# Nanobody replacements against Heterosigma akashiwo ribosomal protein S10

Target sequence: MQCRISIESFCVKSINHFVQHLEWFLNSKTMVHSTFKNFWSVKVVYLPTLKKKHTLLKSPHVNKTAREQFEVRIYKRLICIDTCVPLKKQSFLRIIYSLQKLLTTKSYNKFMRSKINIFI

Starting nanobody, numbered sequentially like the target: QVQLVESVGGLVQPGDSLRLSCAASGPTSDIRSMAWFRQVPGKEREFVSHINSAGYTNYADSVEGRFTISRDSAKRTVYLQMNTLAPEDTAAYYCAATNQYGLNIYREDYYDSWGQGTLVTVSS

Co-folded model of the target and the binder:
Amino acid sequence: MQCRISIESFCVKSINHFVQHLEWFLNSKTMVHSTFKNFWSVKVVYLPTLKKKHTLLKSPHVNKTAREQFEVRIYKRLICIDTCVPLKKQSFLRIIYSLQKLLTTKSYNKFMRSKINIFI
Amino acid sequence: QVQLVESVGGLVQPGDSLRLSCAASGPTSDIRSMAWFRQVPGKEREFVSHINSAGYTNYADSVEGRFTISRDSAKRTVYLQMNTLAPEDTAAYYCAATNQYGLNIYREDYYDSWGQGTLVTVSS
Repeated sequence: MQCRISIESFCVKSINHFVQHLEWFLNSKTMVHSTFKNFWSVKVVYLPTLKKKHTLLKSPHVNKTAREQFEVRIYKRLICIDTCVPLKKQSFLRIIYSLQKLLTTKSYNKFMRSKINIFI
Repeated sequence: QVQLVESVGGLVQPGDSLRLSCAASGPTSDIRSMAWFRQVPGKEREFVSHINSAGYTNYADSVEGRFTISRDSAKRTVYLQMNTLAPEDTAAYYCAATNQYGLNIYREDYYDSWGQGTLVTVSS
């Protein structure tokens, strides 16, 4: 069973903080019963950063290109969560529901866009 | 390479407290998390505690409630406050660090840097 979380943000600090919060959540006693410790495989994939460049003209009546360019960067991560042992479908879905609740908390919705995909 | 140096341990009595520190040097910007392990002679090294760079902590069941891991990012130092020490806490304590986001934080092979270890003895 697999769960994939796609995360996008302008703020790399927010993504890094969430990844570390998720690490703690998955290693917590509520997510890892003593018989299921070490049954999670998680991988963080760094996807290509989306870069958008914008050019501002300093003045429309000046032909000298005092161009100012700024770059908007959208950082992308893919978090792949695999179970190393067969779990009951309902146990897996309960874990995914808890992850959804974590992702929809107020502090993460402000600066991150996320999507969860489940493969059973 | 990241180098880790533990503080001097000690000999204490049951019920006492002891604080260990581990200072990191070298390319410490690569450190994502730090941990403490311990080893009783003749046994495998066992997980004690872990802290990541966001400050989230995990503990082994045998030490939870008695031990506290913390860090000082400015000093690149991790601490282990050990309270209510018992004879079964007698071991060599090792500091560890990794440059990866950790799952299976309980496994030795997830850590790429290790300290030399420091002996803690709890006996009457």

All structures and effects on binding are computed estimates, untested by experiment.

## Round 1: Y56→F + G102→T

The predicted interaction with the target benefited, and this variant became the working design. In CDR2, F56 gave up tyrosine's hydrogen bond to target H21 but still packed against H17, Q20, H21 and W24, suggesting that the ring mattered more than its hydroxyl. In CDR3, G102 had grazed target E23 and N27, whereas T102 grazed V42 and K43. These contacts did not clearly explain the gain.

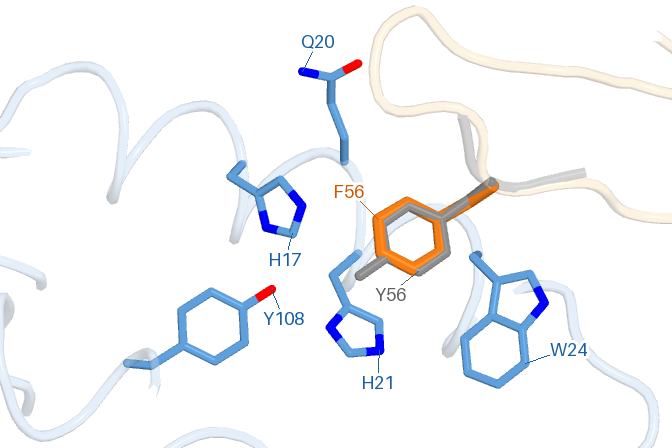
Y56→F beside target H17, Q20, H21 and W24, with the old side chain gray, the new one orange and target residues blue. Dashes in these pictures mark polar contacts in a single prediction; the description keeps to bonds found in a majority of the models.

## Round 2: R32→Q + S53→I

This variant lost much of its predicted affinity and could not be reliably placed on the target. R32 in CDR1 had only brushed target Q20, but S53 in CDR2 had hydrogen-bonded to it through both backbone and side chain. Isoleucine's added bulk and missing hydroxyl were a plausible cause.

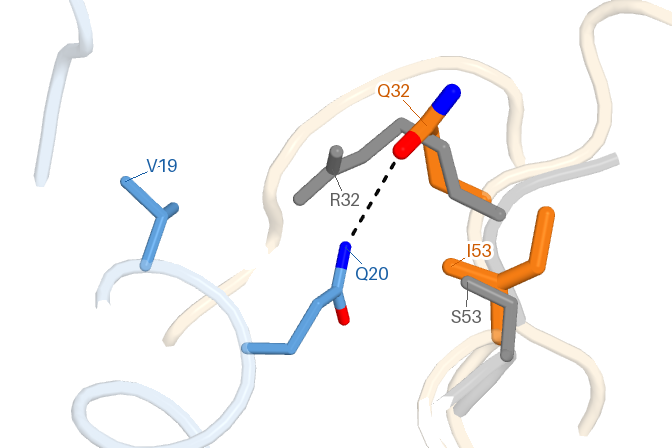
R32→Q and S53→I with target V19 and Q20.

## Round 3: T57→V + N104→D

The pair roughly matched the working design in predicted binding and was not kept. In CDR2, V57 preserved threonine's hydrogen bond to target W24, which came from the binder's backbone and needed no hydroxyl. In CDR3, N104's light contact with target N38, W40, S41 and V42 shrank to W40 alone. Binder R32 gained a salt bridge with target E23, without net benefit.

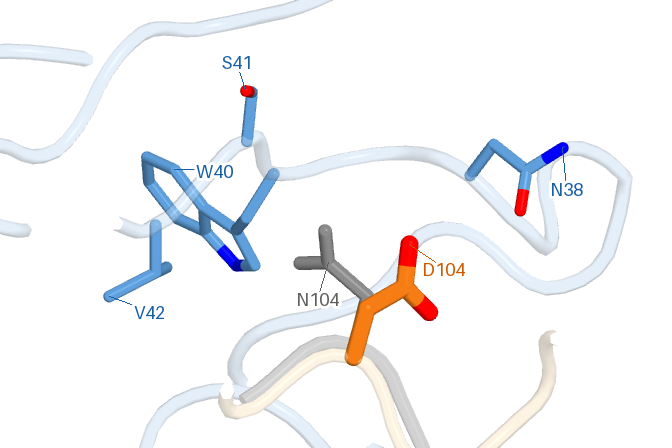
N104→D with target N38, W40, S41 and V42.

## Round 4: F56→Y + Y101→G

The modeled interaction suffered badly. The restored Y56 packed against target H17, H21 and W24 but no longer Q20. In CDR3, Y101 had packed against target V44 and Y46 and shared a backbone hydrogen bond with V44, while glycine merely grazed V42 and V44. Binder N52 and I105 also lost contacts with target E23, although Y106 reached target V32. Trading an aromatic anchor for flexible glycine probably contributed.

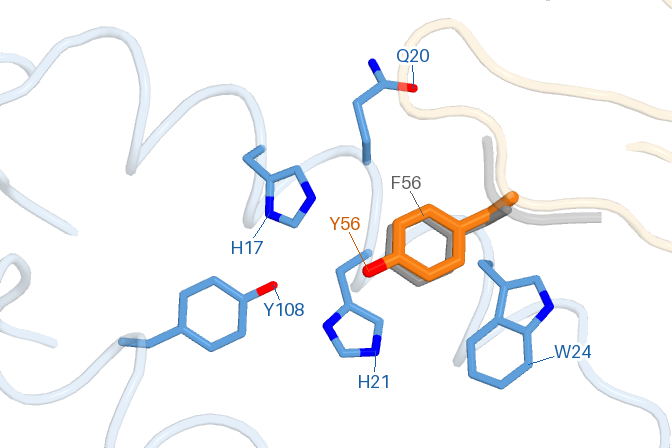
F56→Y beside target H17, Q20, H21 and W24.

## Round 5: A54→D + T102→E + I105→N

Predicted affinity fell sharply, and no dependable pose emerged. A54 in CDR2 had packed against target Q20 and bonded to it through the backbone, while I105 in CDR3 had packed against target E23 and N27. Two new negative charges facing the helix that carries E23 may have been unfavorable, as may the loss of isoleucine's nonpolar surface.

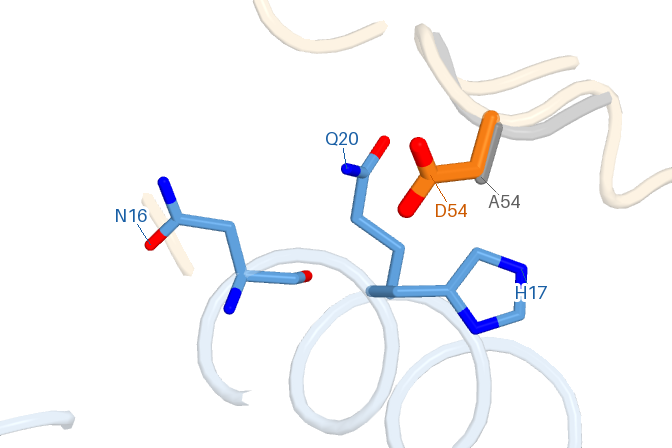
A54→D, laid onto the earlier design's pose, with target N16, H17 and Q20.

## Round 6: N52→K + N58→L

These CDR2 replacements fell far short of the working design in predicted binding, leaving the pose uncertain. N52 had hydrogen-bonded to target E23 and the Q20 backbone, and N58 to the target's N27 backbone. Lysine could in principle pair with E23 but may have been too long, and leucine's side chain cannot form hydrogen bonds.

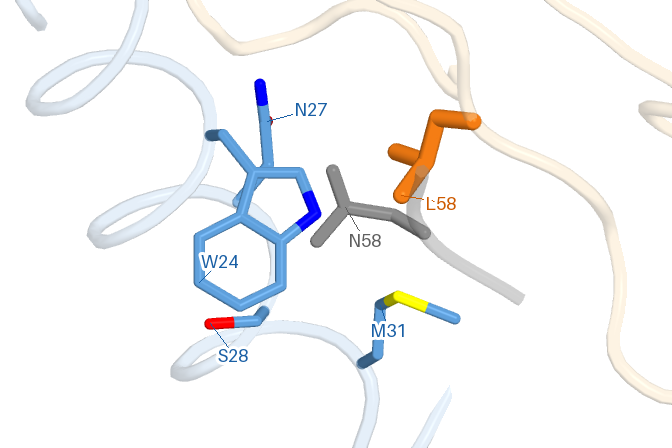
N58→L with target W24, N27, S28 and M31.

## Round 7: T102→I + N104→G

The computed interaction weakened. Unlike threonine, I102 made backbone hydrogen bonds to target E23 and N27, while G104 only grazed target N27 and N38. However, binder L103 lost its backbone bond to N27, and I105 its packing against E23. CDR3 seemed to have shifted, gaining bonds at its neighbors' expense.

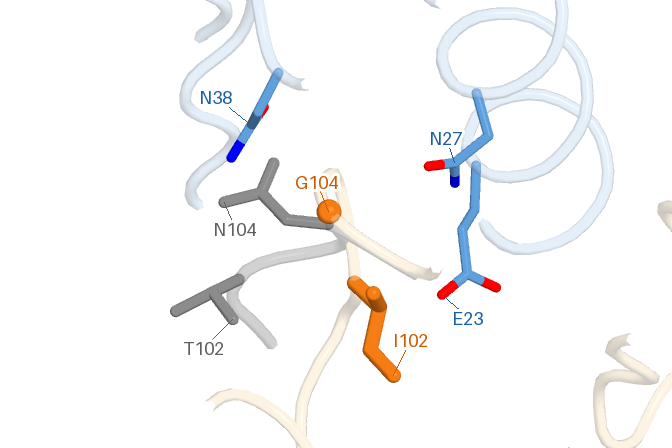
T102→I and N104→G with target E23, N27 and N38, the old binder laid onto the new pose.

## Round 8: I105→Q + Y106→Q

The variant was predicted to lose substantial affinity and had no credible placement. In CDR3, I105 had rested on target E23 and N27, and Y106 had packed against N27 and N38 while hydrogen-bonding to the N27 backbone. Two flexible glutamines probably could not reproduce this fit.

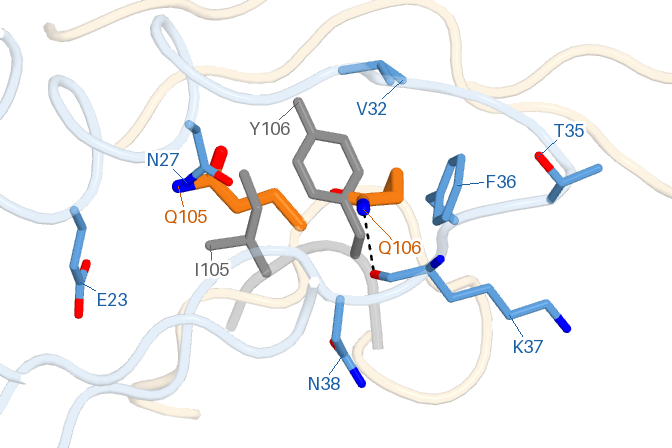
I105→Q and Y106→Q with target E23, N27 and the T35–N38 stretch.

## Round 9: S53→W + N58→L + I105→P

This set greatly underperformed the working design in the predictions, again without a reliable pose. It removed the binder's side-chain hydrogen bonds to target Q20 and N27, put a bulky ring in place of a small serine, and introduced a proline that would constrain CDR3. Any of these could have been responsible.

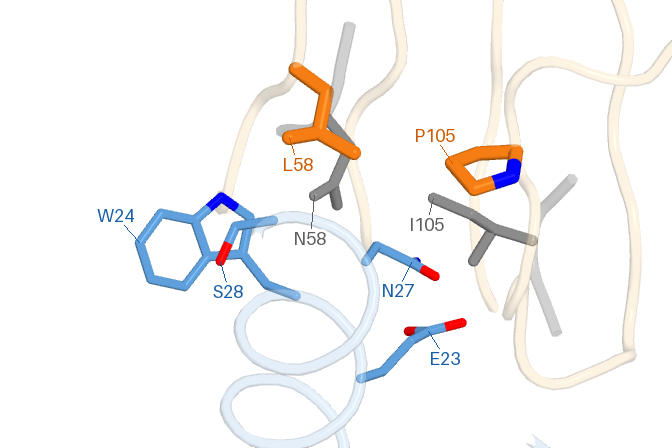
N58→L and I105→P with target E23, W24, N27 and S28.

## Round 10: S33→G + T102→S

The predicted interaction suffered. In CDR1, S33 had brushed target E23, whereas glycine made no consistent contact. S102 gained a backbone hydrogen bond to E23, so the contacts did not account for the decline. Greater loop flexibility was one possibility.

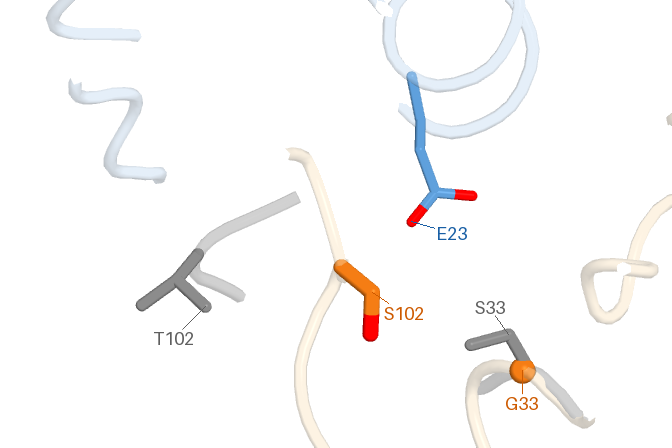
S33→G and T102→S with target E23, the old binder laid onto the new pose.

## Round 11: N58→L + N104→D

Modeled affinity dropped steeply, and the binder's position became uncertain. Since N104→D had been tolerated alongside T57→V in round 3, the likelier cause was N58→L, which removed the hydrogen bond to the target's N27 backbone.

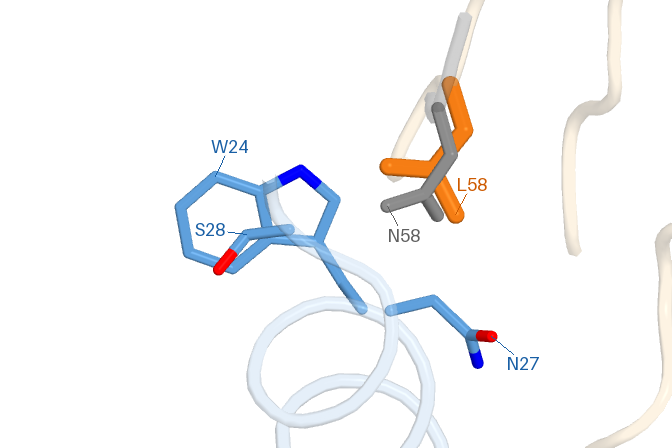
N58→L with target W24, N27 and S28.

## Round 12: R32→T + Y106→N

The pair trailed the working design in predicted binding and adopted a different pose. T32 made no lasting contact where arginine had grazed target Q20. N106 lacked tyrosine's contacts with target N27 and N38, only brushing target T104 and N109. Asparagine may have been too short to hold the original site.

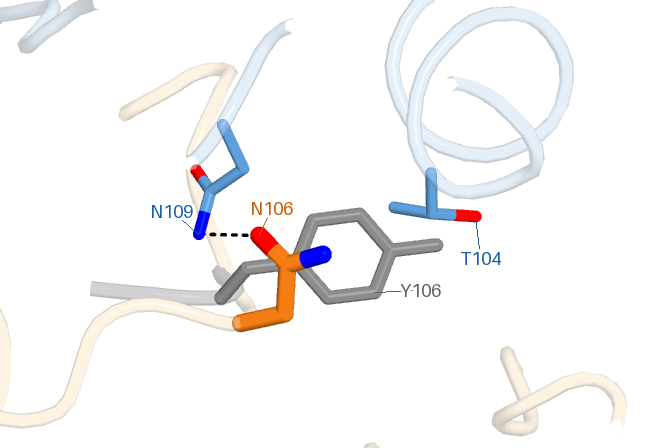
Y106→N with target T104 and N109, the old binder laid onto the new pose.

## Round 13: H50→S + T102→V + Y106→I

The modeled interaction deteriorated severely, with no trustworthy pose. H50 in CDR2 had packed against target E23, which serine would struggle to reach. V102 removed a hydroxyl from a lightly engaged position, and I106 could not supply tyrosine's hydrogen bond to target N27. Their separate effects were unresolved.

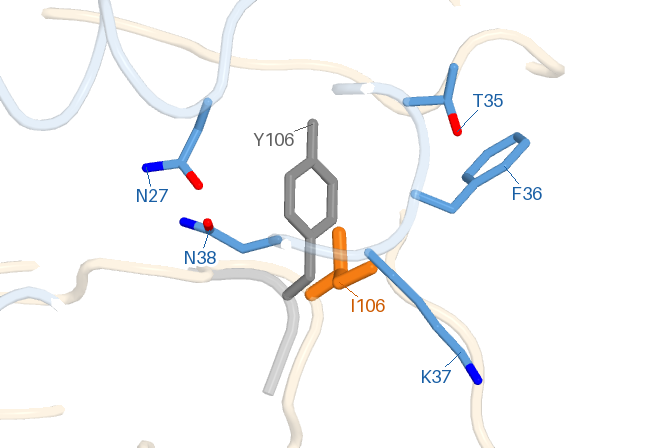
Y106→I, laid onto the earlier design's pose, with target N27 and T35–N38.

## Round 14: A54→G + N58→Y + I105→L

The binder lost a great deal of predicted affinity and found no convincing pose. Glycine removed the methyl group beside target Q20, tyrosine replaced the compact amide bonded to target N27, and leucine altered the branching against target E23 and N27. Shape may therefore have mattered as much as polarity.

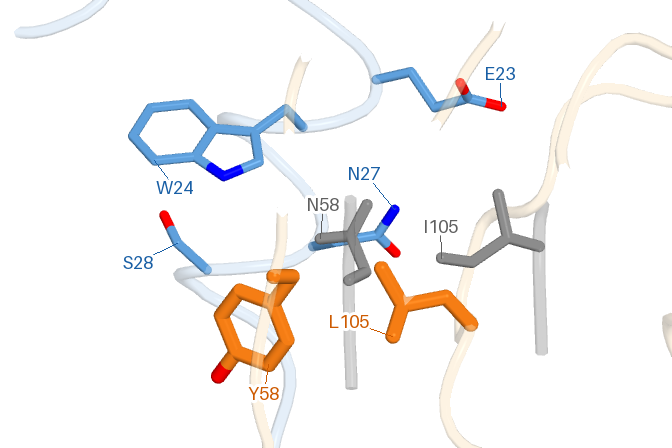
N58→Y and I105→L with target E23, W24, N27 and S28.

## Round 15: A54→R + L103→W + Y106→R

This set far outperformed the working design in predicted binding and replaced it. R54 lost alanine's backbone bond to target Q20 but still packed there, and reached H17 with packing and a hydrogen bond. In CDR3, W103 lost leucine's backbone bond to target N27 but extended its packing from V19, E23 and V42 to include L22 and L26. The larger ring appeared to fill this mostly hydrophobic patch between helix and strand better. R106 left target N27 and N38 to pack against S34 and K37.

Elsewhere in the binder, framework E44 gained a salt bridge with target K37, T102 a backbone bond to N27, and N104 packing against N38. Binder N52 and S53 each lost a contact with Q20, and I105 lost its packing against E23. No single replacement could be credited with the gain.

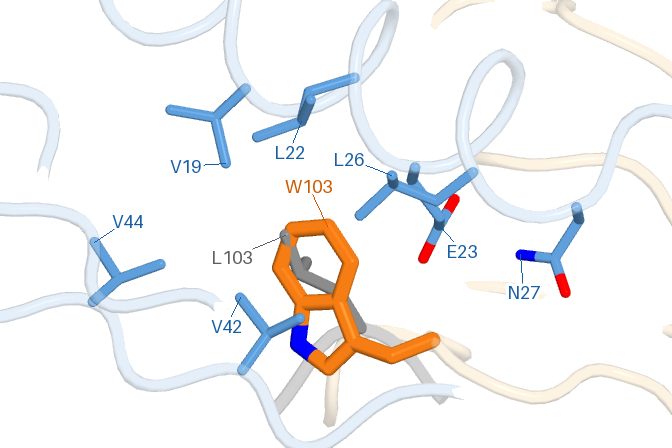
L103→W with target V19, L22, E23, L26, N27, V42 and V44.

## The final design

The best design overall carried Y56→F + G102→T + A54→R + L103→W + Y106→R. It was predicted to bind far better than the starting nanobody, with moderate confidence in the modeled interface.

Final sequence: QVQLVESVGGLVQPGDSLRLSCAASGPTSDIRSMAWFRQVPGKEREFVSHINSRGFTNYADSVEGRFTISRDSAKRTVYLQMNTLAPEDTAAYYCAATNQYTWNIRREDYYDSWGQGTLVTVSS

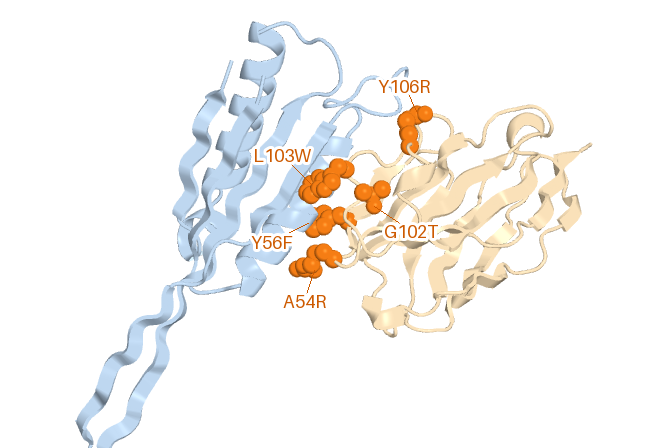
The final complex, with the target pale blue, the binder pale orange and side chains differing from the start as orange spheres.

## What the predictions favor

The interface centered on the target's H17–N27 helix. The predictions favored aromatic binder residues at 56, against target H17, Q20, H21 and W24, at 103, against V19, L22, L26 and V42, and at 101, beside V19. They also favored keeping the small polar binder residues N52, S53 and N58 as hydrogen-bond partners for target Q20, E23 and N27, with threonine at 102 and isoleucine at 105 along the helix.

At the edges, the best model used long arginines at binder positions 54 and 106 to reach target H17 and S34/K37. Binder N104 and R107 engaged target N38, while framework E44 and E64 paired with target K37 and K29.

The predictions argued against bulky hydrophobic residues at binder positions 53 and 58, glycine at 101, aspartate or glycine at 54, and glutamine, asparagine or isoleucine at 106. Every variant that replaced N58 or I105 lost its reliable pose. Because all replacements were tried in combination, these preferences remained inferences.